The surface that this nanobody covers on its target, the tape measure chaperone from Eclunavirus, is mostly helical. It offers a patch of aromatic, methionine and small aliphatic side chains, bordered by polar and charged residues and a stretch of loop.

Target sequence: MAKMKLTIKKRPNFNLKLELQMPDTDDLAVVNLTVEHRKAKELGALFNAPPEERLDDVTFFKEFVKGWDLEEEFNDENIREVIEWFPNIMVTFTYEYMKALTGQRVKN

Starting nanobody: QVQLQESGGGLVQPGGSLRLSCAASGFLIGVLYLRWYRQAPGEEREFVAFIDPVDGSTNYADSVKGRFTISRDNGKNTLYLQMNSLKPEDTAVYFCVAQLGFYPESWGQGTQVTVSS

Computed backbone of the complex, before any changes:
Amino acid sequence: MAKMKLTIKKRPNFNLKLELQMPDTDDLAVVNLTVEHRKAKELGALFNAPPEERLDDVTFFKEFVKGWDLEEEFNDENIREVIEWFPNIMVTFTYEYMKALTGQRVKN
Amino acid sequence: QVQLQESGGGLVQPGGSLRLSCAASGFLIGVLYLRWYRQAPGEEREFVAFIDPVDGSTNYADSVKGRFTISRDNGKNTLYLQMNSLKPEDTAVYFCVAQLGFYPESWGQGTQVTVSS
């Protein structure tokens, strides 16, 4: 069990695991995202933006997510396909991301 | 969705104090953008207080600064509004509001606060 010294330098990207319910099985579908560690004020600017300043879903997703472990290439077309196939992924991502940043994530 | 239940409202004399509670279920409140709003009879809903889930920073409407304090207890999954030095113009139905990121807000049903002599 390792510890590291706290630093104020930009933190590295980190892994965020999402588990999604599937309509045809009791198994959870798993995707591992590579996500950017954002500062509190950056999150406020993105999440609390007025409706007229909000980014479209693909652009918003890319503000946080920099890669994934899916077979498909990480690009705008495939990101849109993922969002359209799994309409709850954005809410699930947001919840898991916020748990990670606020120290409320519990490993299973 | 998050479910919200306010309590702690009532009748109080001017200068008095009340503490409102908002119990949440469905999501951990520690990850939610949390606000209090109020609505007086015949008026639109008015922002009262905000607490940021990430850095814990707070904001208040000018009309309540120095008198009201927003806080939360993540272990009890409960949001609070401590109201001191209450005035008749604070009379309203008070709502707690929770939001995950920019997704639609969840509103409680409200609790009545009445300040009168």

All structures and outcomes here are computed rather than measured, with each effect judged by comparing predicted interfaces. Residues are numbered sequentially along each chain, not by an antibody scheme. Every substitution is in the binder, and each mutant is made from and compared with the template, the best design so far.

Problem: What's the verdict on Gly30→Ser?

Solution: Unfavourable, with much weaker predicted binding. Gly30, in CDR1, only grazes the target's Thr102 and Gln104, and the mutant cannot be placed on the target with confidence. Such light contact does not explain the loss. Possibly the loop needs a backbone shape that glycine, with no side chain, adopts most easily.

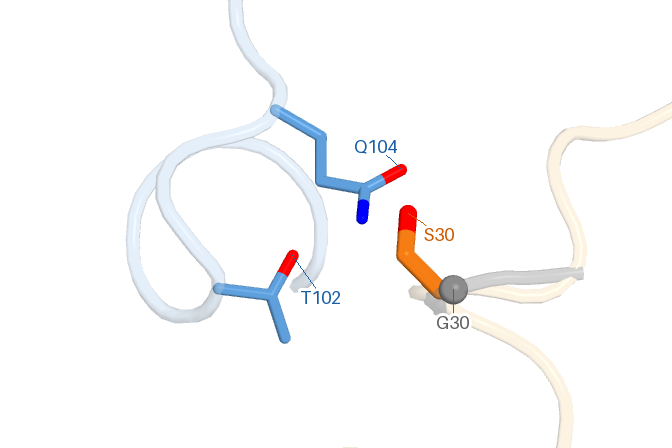
Gly30→Ser laid onto the template's pose near the target's Thr102 and Gln104, with the old residue gray, the new one orange and target residues blue. The close-ups each come from a single predicted structure, whose polar contacts are dashed; a bond that most other predictions lack is treated as absent in the text.

Problem: Does Leu32→Met + Gln99→Arg strengthen the binder's hold on the target?

Solution: Yes, predicted binding is stronger. In CDR3, Gln99 merely brushes the target's Arg54, whereas Arg99 hydrogen-bonds to the target's Asn48 and the backbone of its Phe47. Arginine's long reach and several donor groups suit these acceptors. Position 32, in CDR1, makes no consistent contact before or after. The new bonds are a plausible cause, but neither substitution is tested alone. Both enter the template.

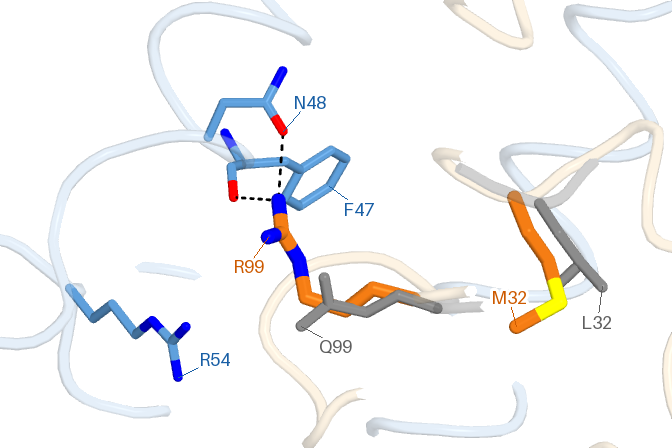
Leu32→Met + Gln99→Arg, with the target's Phe47, Asn48 and Arg54.

Problem: Would Gly30→Leu + Pro53→Asn be preferred over the template for engaging the target?

Solution: No, the template is predicted to bind far better. Gly30 sits at the edge of the interface, and Pro53, in CDR2, rests against the target's Met98. The mutant has no reliable pose. It both replaces the glycine and puts a polar amide where a nonpolar ring meets methionine, so either substitution could be responsible.

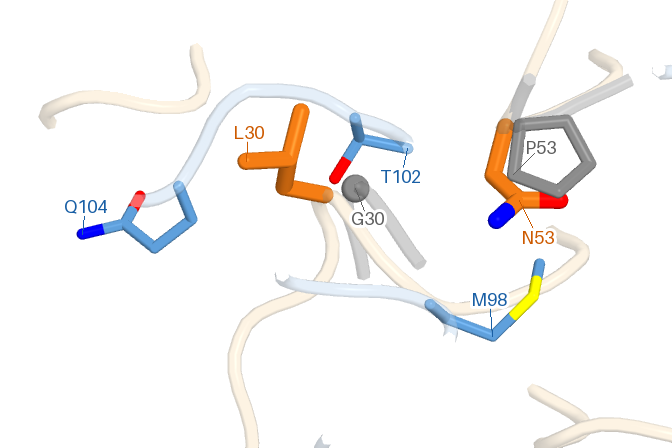
Gly30→Leu + Pro53→Asn, with the target's Met98, Thr102 and Gln104.

Problem: Is predicted binding preserved, improved or reduced following Arg99→Asp + Tyr103→Trp?

Solution: Greatly reduced, and the pose becomes uncertain. Aspartate is short and negative, and cannot donate the hydrogen bonds that Arg99 makes to the target's Phe47 and Asn48. Further along CDR3, Tyr103 lies against the target's Met90, Val91 and Thr94, where tryptophan may be too bulky. The two effects cannot be separated.

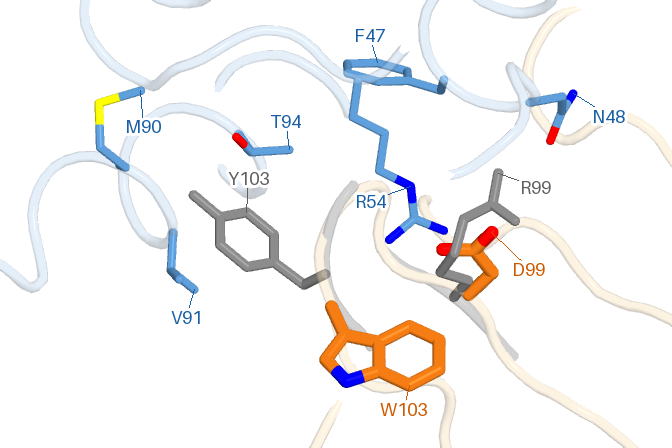
Arg99→Asp + Tyr103→Trp laid onto the template's pose, with the target's Phe47, Asn48, Arg54, Met90, Val91 and Thr94.

Problem: How does Val54→His fare?

Solution: Unfavourably, with far weaker predicted binding. Val54, in CDR2, touches the target's Ala40 in a largely hydrophobic corner of the site. With histidine there, no trustworthy pose emerges. A reasonable inference is that a rigid, polar ring fits these surroundings poorly.

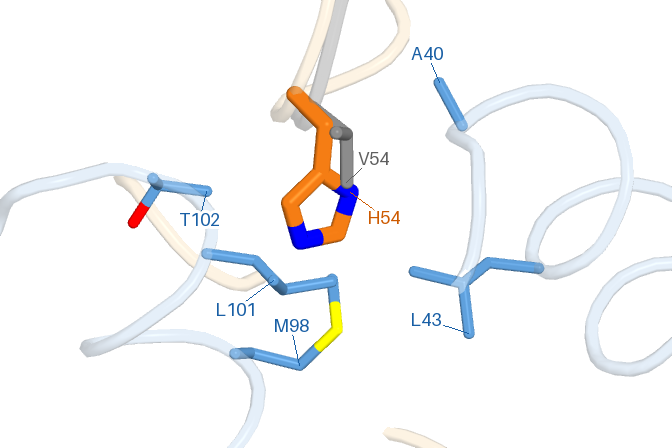
Val54→His laid onto the template's pose, with the target's Ala40, Leu43, Met98, Leu101 and Thr102.

Problem: Does Gly30→Thr tighten the binder's grip?

Solution: No, predicted binding gets weaker. Threonine turns glycine's glancing contact with the target's Gln104 into real packing, yet this brings no benefit. It does less harm than the smaller serine, so bulk alone cannot be the explanation. A backbone preference for glycine remains plausible.

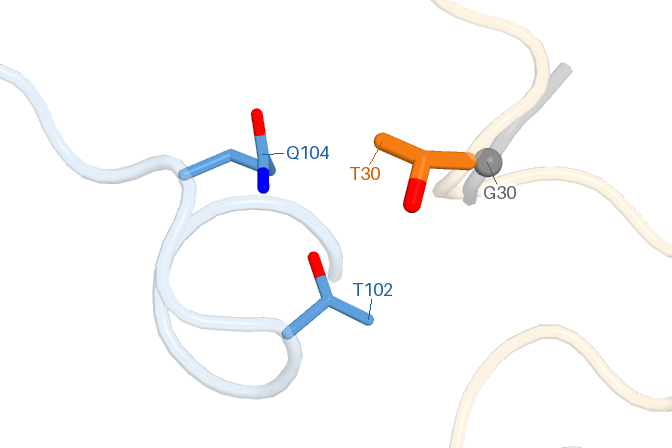
Gly30→Thr beside the target's Thr102 and Gln104.

Problem: Would the Tyr103→Phe mutant be preferred over the template?

Solution: No; neither is predicted to bind better. Without its hydroxyl, the ring keeps the target's Val91 and trades Met90 and Thr94 for Tyr95. The binder's Arg99 loses both hydrogen bonds, while its Tyr33 gains one to the backbone of the target's Gly44. Gains and losses may offset each other, and the hydroxyl appears dispensable in this template. Tyrosine stays.

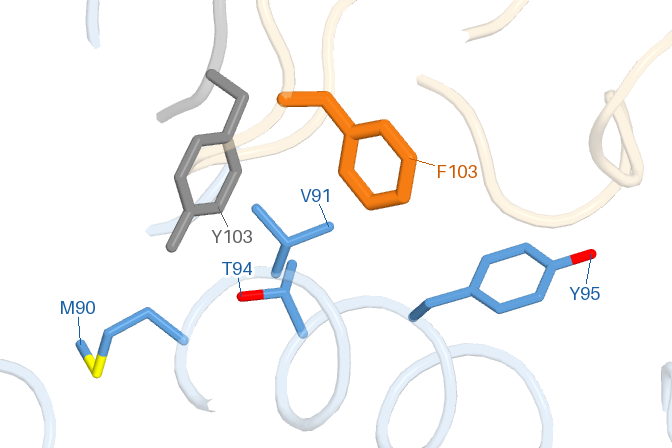
Tyr103→Phe among the target's Met90, Val91, Thr94 and Tyr95.

Problem: Does Phe50→Leu preserve, improve or reduce predicted binding?

Solution: It preserves it. Phe50, in CDR2, just reaches the target's Asn48, and the smaller leucine makes no lasting contact. Little seems to depend on that touch, and the template is unchanged.

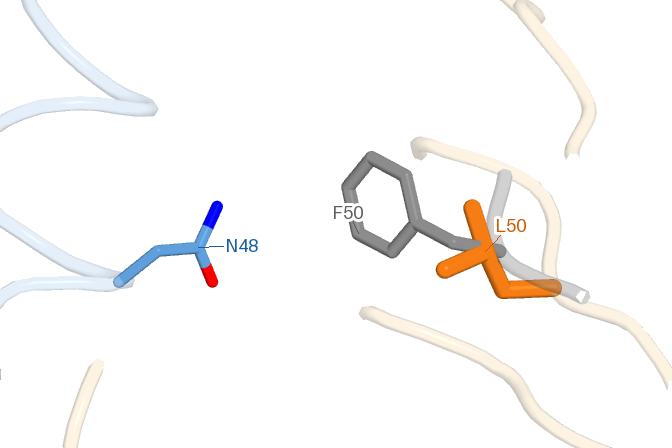
Phe50→Leu near the target's Asn48.

Problem: What's the verdict on Arg35→Phe?

Solution: Favourable: predicted binding improves. Both side chains at this CDR1 position only skim the target's Asn48, so the effect is probably indirect. The binder's Tyr33 and Val54 now meet the target's Met98, and its Leu100 meets the target's Phe47, although the binder's Arg99 and Phe102 each lose a hydrogen bond. Replacing a charge with an aromatic ring may help the loops settle against the hydrophobic patch. Phe35 is carried forward.

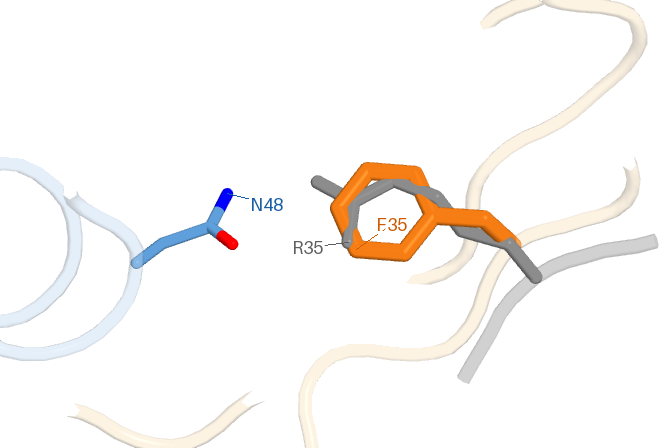
Arg35→Phe near the target's Asn48.

Problem: Does Phe102→Trp strengthen the hold on the target?

Solution: No, modelled binding weakens. In this template, Phe102 of CDR3 nestles among the target's Asp57, Phe60, Met90 and Thr94. Tryptophan keeps the first three but exchanges Thr94 for Arg54. The larger ring may sit less comfortably in this particular arrangement of the loop.

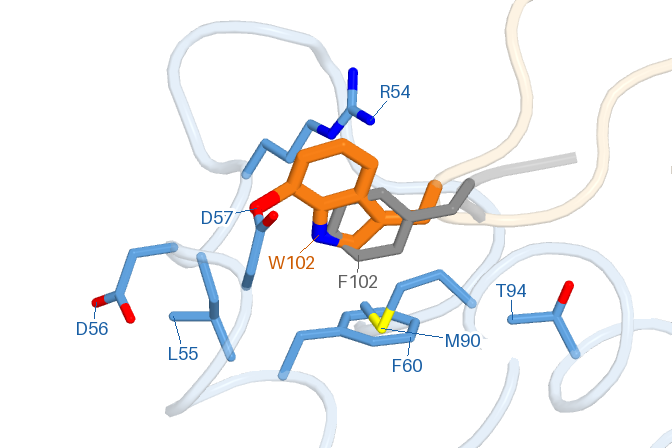
Phe102→Trp, with the target's Arg54, Asp57, Phe60, Met90 and Thr94.

Problem: Would Pro53→Val engage the target better than the template does?

Solution: No; the two are predicted to bind about equally. Valine, like proline, is compact and nonpolar, and it keeps the contact with the target's Met98. Nearby, the binder's Tyr33 and Val54 lose that methionine, while its Arg99 and Phe102 regain the target's Phe47. Proline's ring seems inessential, but with nothing gained it stays.

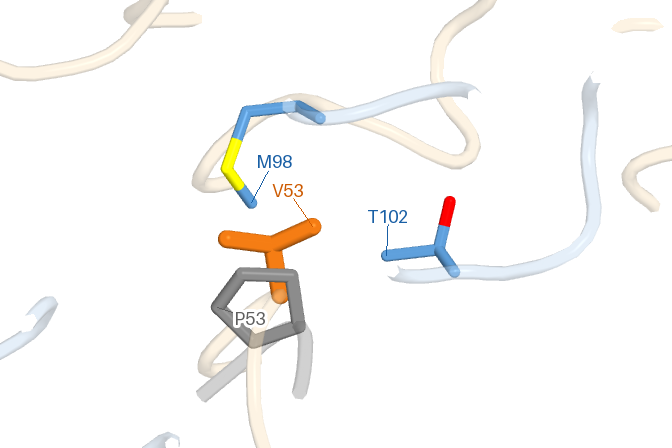
Pro53→Val, with the target's Met98 and Thr102.

Problem: Is predicted binding preserved, improved or reduced following Phe102→Asn?

Solution: Reduced. Asparagine hydrogen-bonds to the target's Asp57 and the backbone of Leu55, and touches Arg54 and Phe60, but gives up phenylalanine's contacts with Met90 and Thr94. The binder's neighbouring Gly101, Tyr103 and Pro104 each lose a contact too. The new polar bonds apparently do not repay the lost hydrophobic burial.

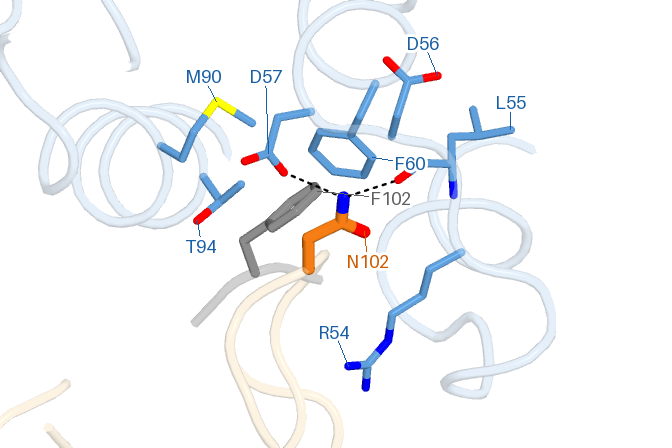
Phe102→Asn, with the target's Arg54, Leu55, Asp57, Phe60, Met90 and Thr94.

Problem: What's the verdict on Pro104→Tyr?

Solution: Favourable, with stronger predicted binding. Pro104, in CDR3, leans on the target's Val91, yet tyrosine makes no consistent target contact. Instead, the binder's Phe102 moves against the target's Ala49, Pro51 and Arg54, while its Arg99 lets go of the target's Asn48. Removing proline's backbone constraint may allow CDR3 to seat itself differently. Tyr104 joins the template.

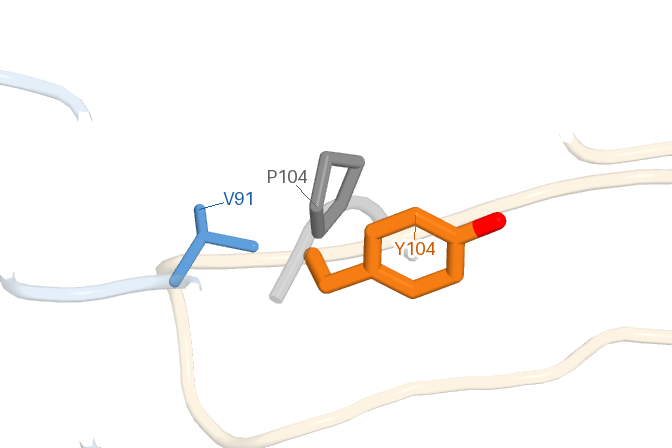
Pro104→Tyr, with the target's Val91.

Problem: Does Pro53→Leu + Ser57→Asn strengthen the binder's hold?

Solution: No, predicted binding gets much weaker, and the pose shifts. Leu53 lacks proline's contact with the target's Met98, and position 57, also in CDR2, stays clear of the target either way. The binder's Phe27, Leu28 and Val31 all lose the target's Tyr95, and new CDR3 contacts evidently do not compensate. Leucine may be too long where valine fits, though a role for Asn57 cannot be excluded.

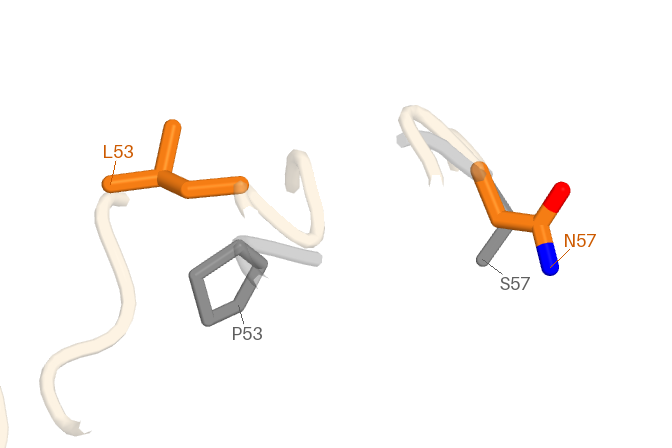
Pro53→Leu + Ser57→Asn, with the old binder laid onto the new pose and no target residue close enough to be drawn.

Problem: Would the Val54→Leu mutant be preferred over the template?

Solution: No; predicted binding is about level. Leucine keeps valine's contacts with the target's Ala40 and Leu43 and extends to Met98, Leu101 and Thr102. This corner thus accepts a larger aliphatic side chain, which suggests that histidine's difficulty is polarity or shape. The extra contacts bring no clear gain, so valine stays.

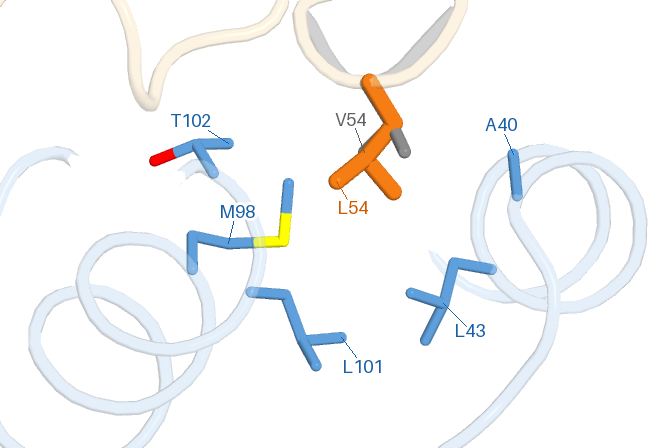
Val54→Leu among the target's Ala40, Leu43, Met98, Leu101 and Thr102.

Problem: With Tyr104 in the template, does Phe102→Trp preserve, improve or reduce predicted binding?

Solution: It preserves it. Phe102 now starts against the target's Ala49, Pro51 and Arg54, while tryptophan lies against Arg54 and Phe60. The binder's Gly101 loses its backbone hydrogen bond to the target's Phe47, and its Met32 gains contact with the target's Tyr95. The earlier penalty is gone, perhaps because the rearranged loop accommodates either ring. Phenylalanine is kept.

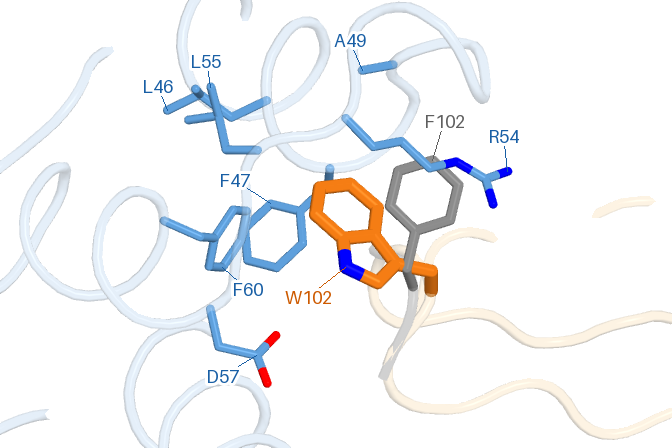
Phe102→Trp, with the target's Phe47, Ala49, Arg54, Asp57 and Phe60.

Problem: How does Phe27→Met + Leu100→Phe fare?

Solution: Unfavourably, with far weaker predicted binding. In CDR1, Met27 still touches the target's Tyr95, and in CDR3, Phe100 still touches the target's Thr94 and Tyr95. Elsewhere, the binder's Tyr104 gains the target's Val91 and its Phe102 loses the target's Ala49. These small changes do not account for the drop. The fit around Tyr95 may be sensitive to shape, but neither substitution can be singled out.

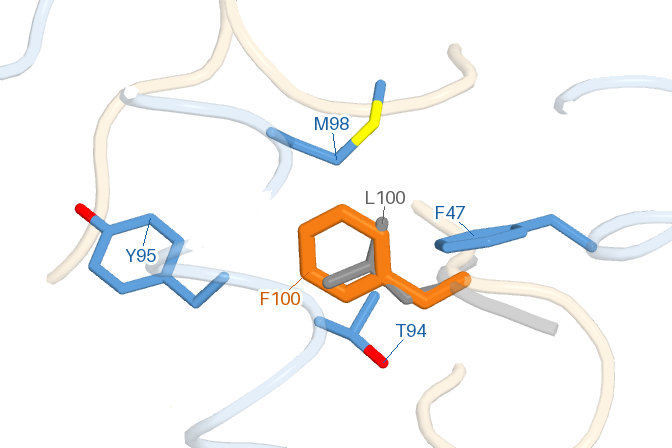
Leu100→Phe, with the target's Phe47, Thr94, Tyr95 and Met98.

The best design overall carries Leu32→Met + Arg35→Phe + Gln99→Arg + Pro104→Tyr. It is predicted to bind far better than the starting nanobody, with a confidently modelled interface.

Final sequence: QVQLQESGGGLVQPGGSLRLSCAASGFLIGVMYLFWYRQAPGEEREFVAFIDPVDGSTNYADSVKGRFTISRDNGKNTLYLQMNSLKPEDTAVYFCVARLGFYYESWGQGTQVTVSS

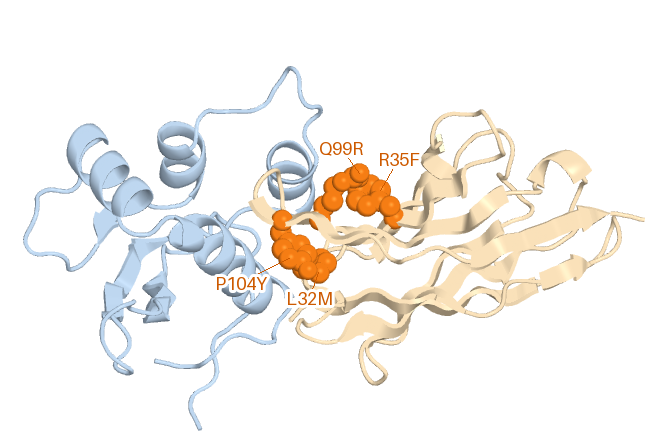
The final complex, with the target pale blue, the binder pale orange and side chains that differ from the start as orange spheres.

The predictions favor a binder that covers the target's Tyr95 and Met98 with nonpolar side chains. Binder Phe27, Leu28, Val31 and Leu100 surround Tyr95, with Leu28 making a backbone hydrogen bond to it, while binder Val31, Tyr33 and Pro53 cover Met98. Position 53 suits compact proline or valine, and position 54, against the target's Ala40 and Leu43, suits valine or leucine.

In CDR3, Gly101 hydrogen-bonds backbone to backbone with the target's Phe47, and aromatic rings are favored at the next two positions. Phe102 lies against the target's Ala49, Pro51 and Arg54, and Tyr103 lies against its Phe60 and Met90 while hydrogen-bonding to its Asp57. The predictions also favor Phe35, Tyr104 and the Met32 and Arg99 pair. None of these four is a main contact in the final complex, so they may act by shaping the loops.

The predictions count against replacing the binder's Gly30, placing histidine at 54 or asparagine at 102, and making the paired substitutions tried at 99 and 103, 53 and 57, or 27 and 100. An added contact or hydrogen bond is no guarantee of better predicted binding on this surface.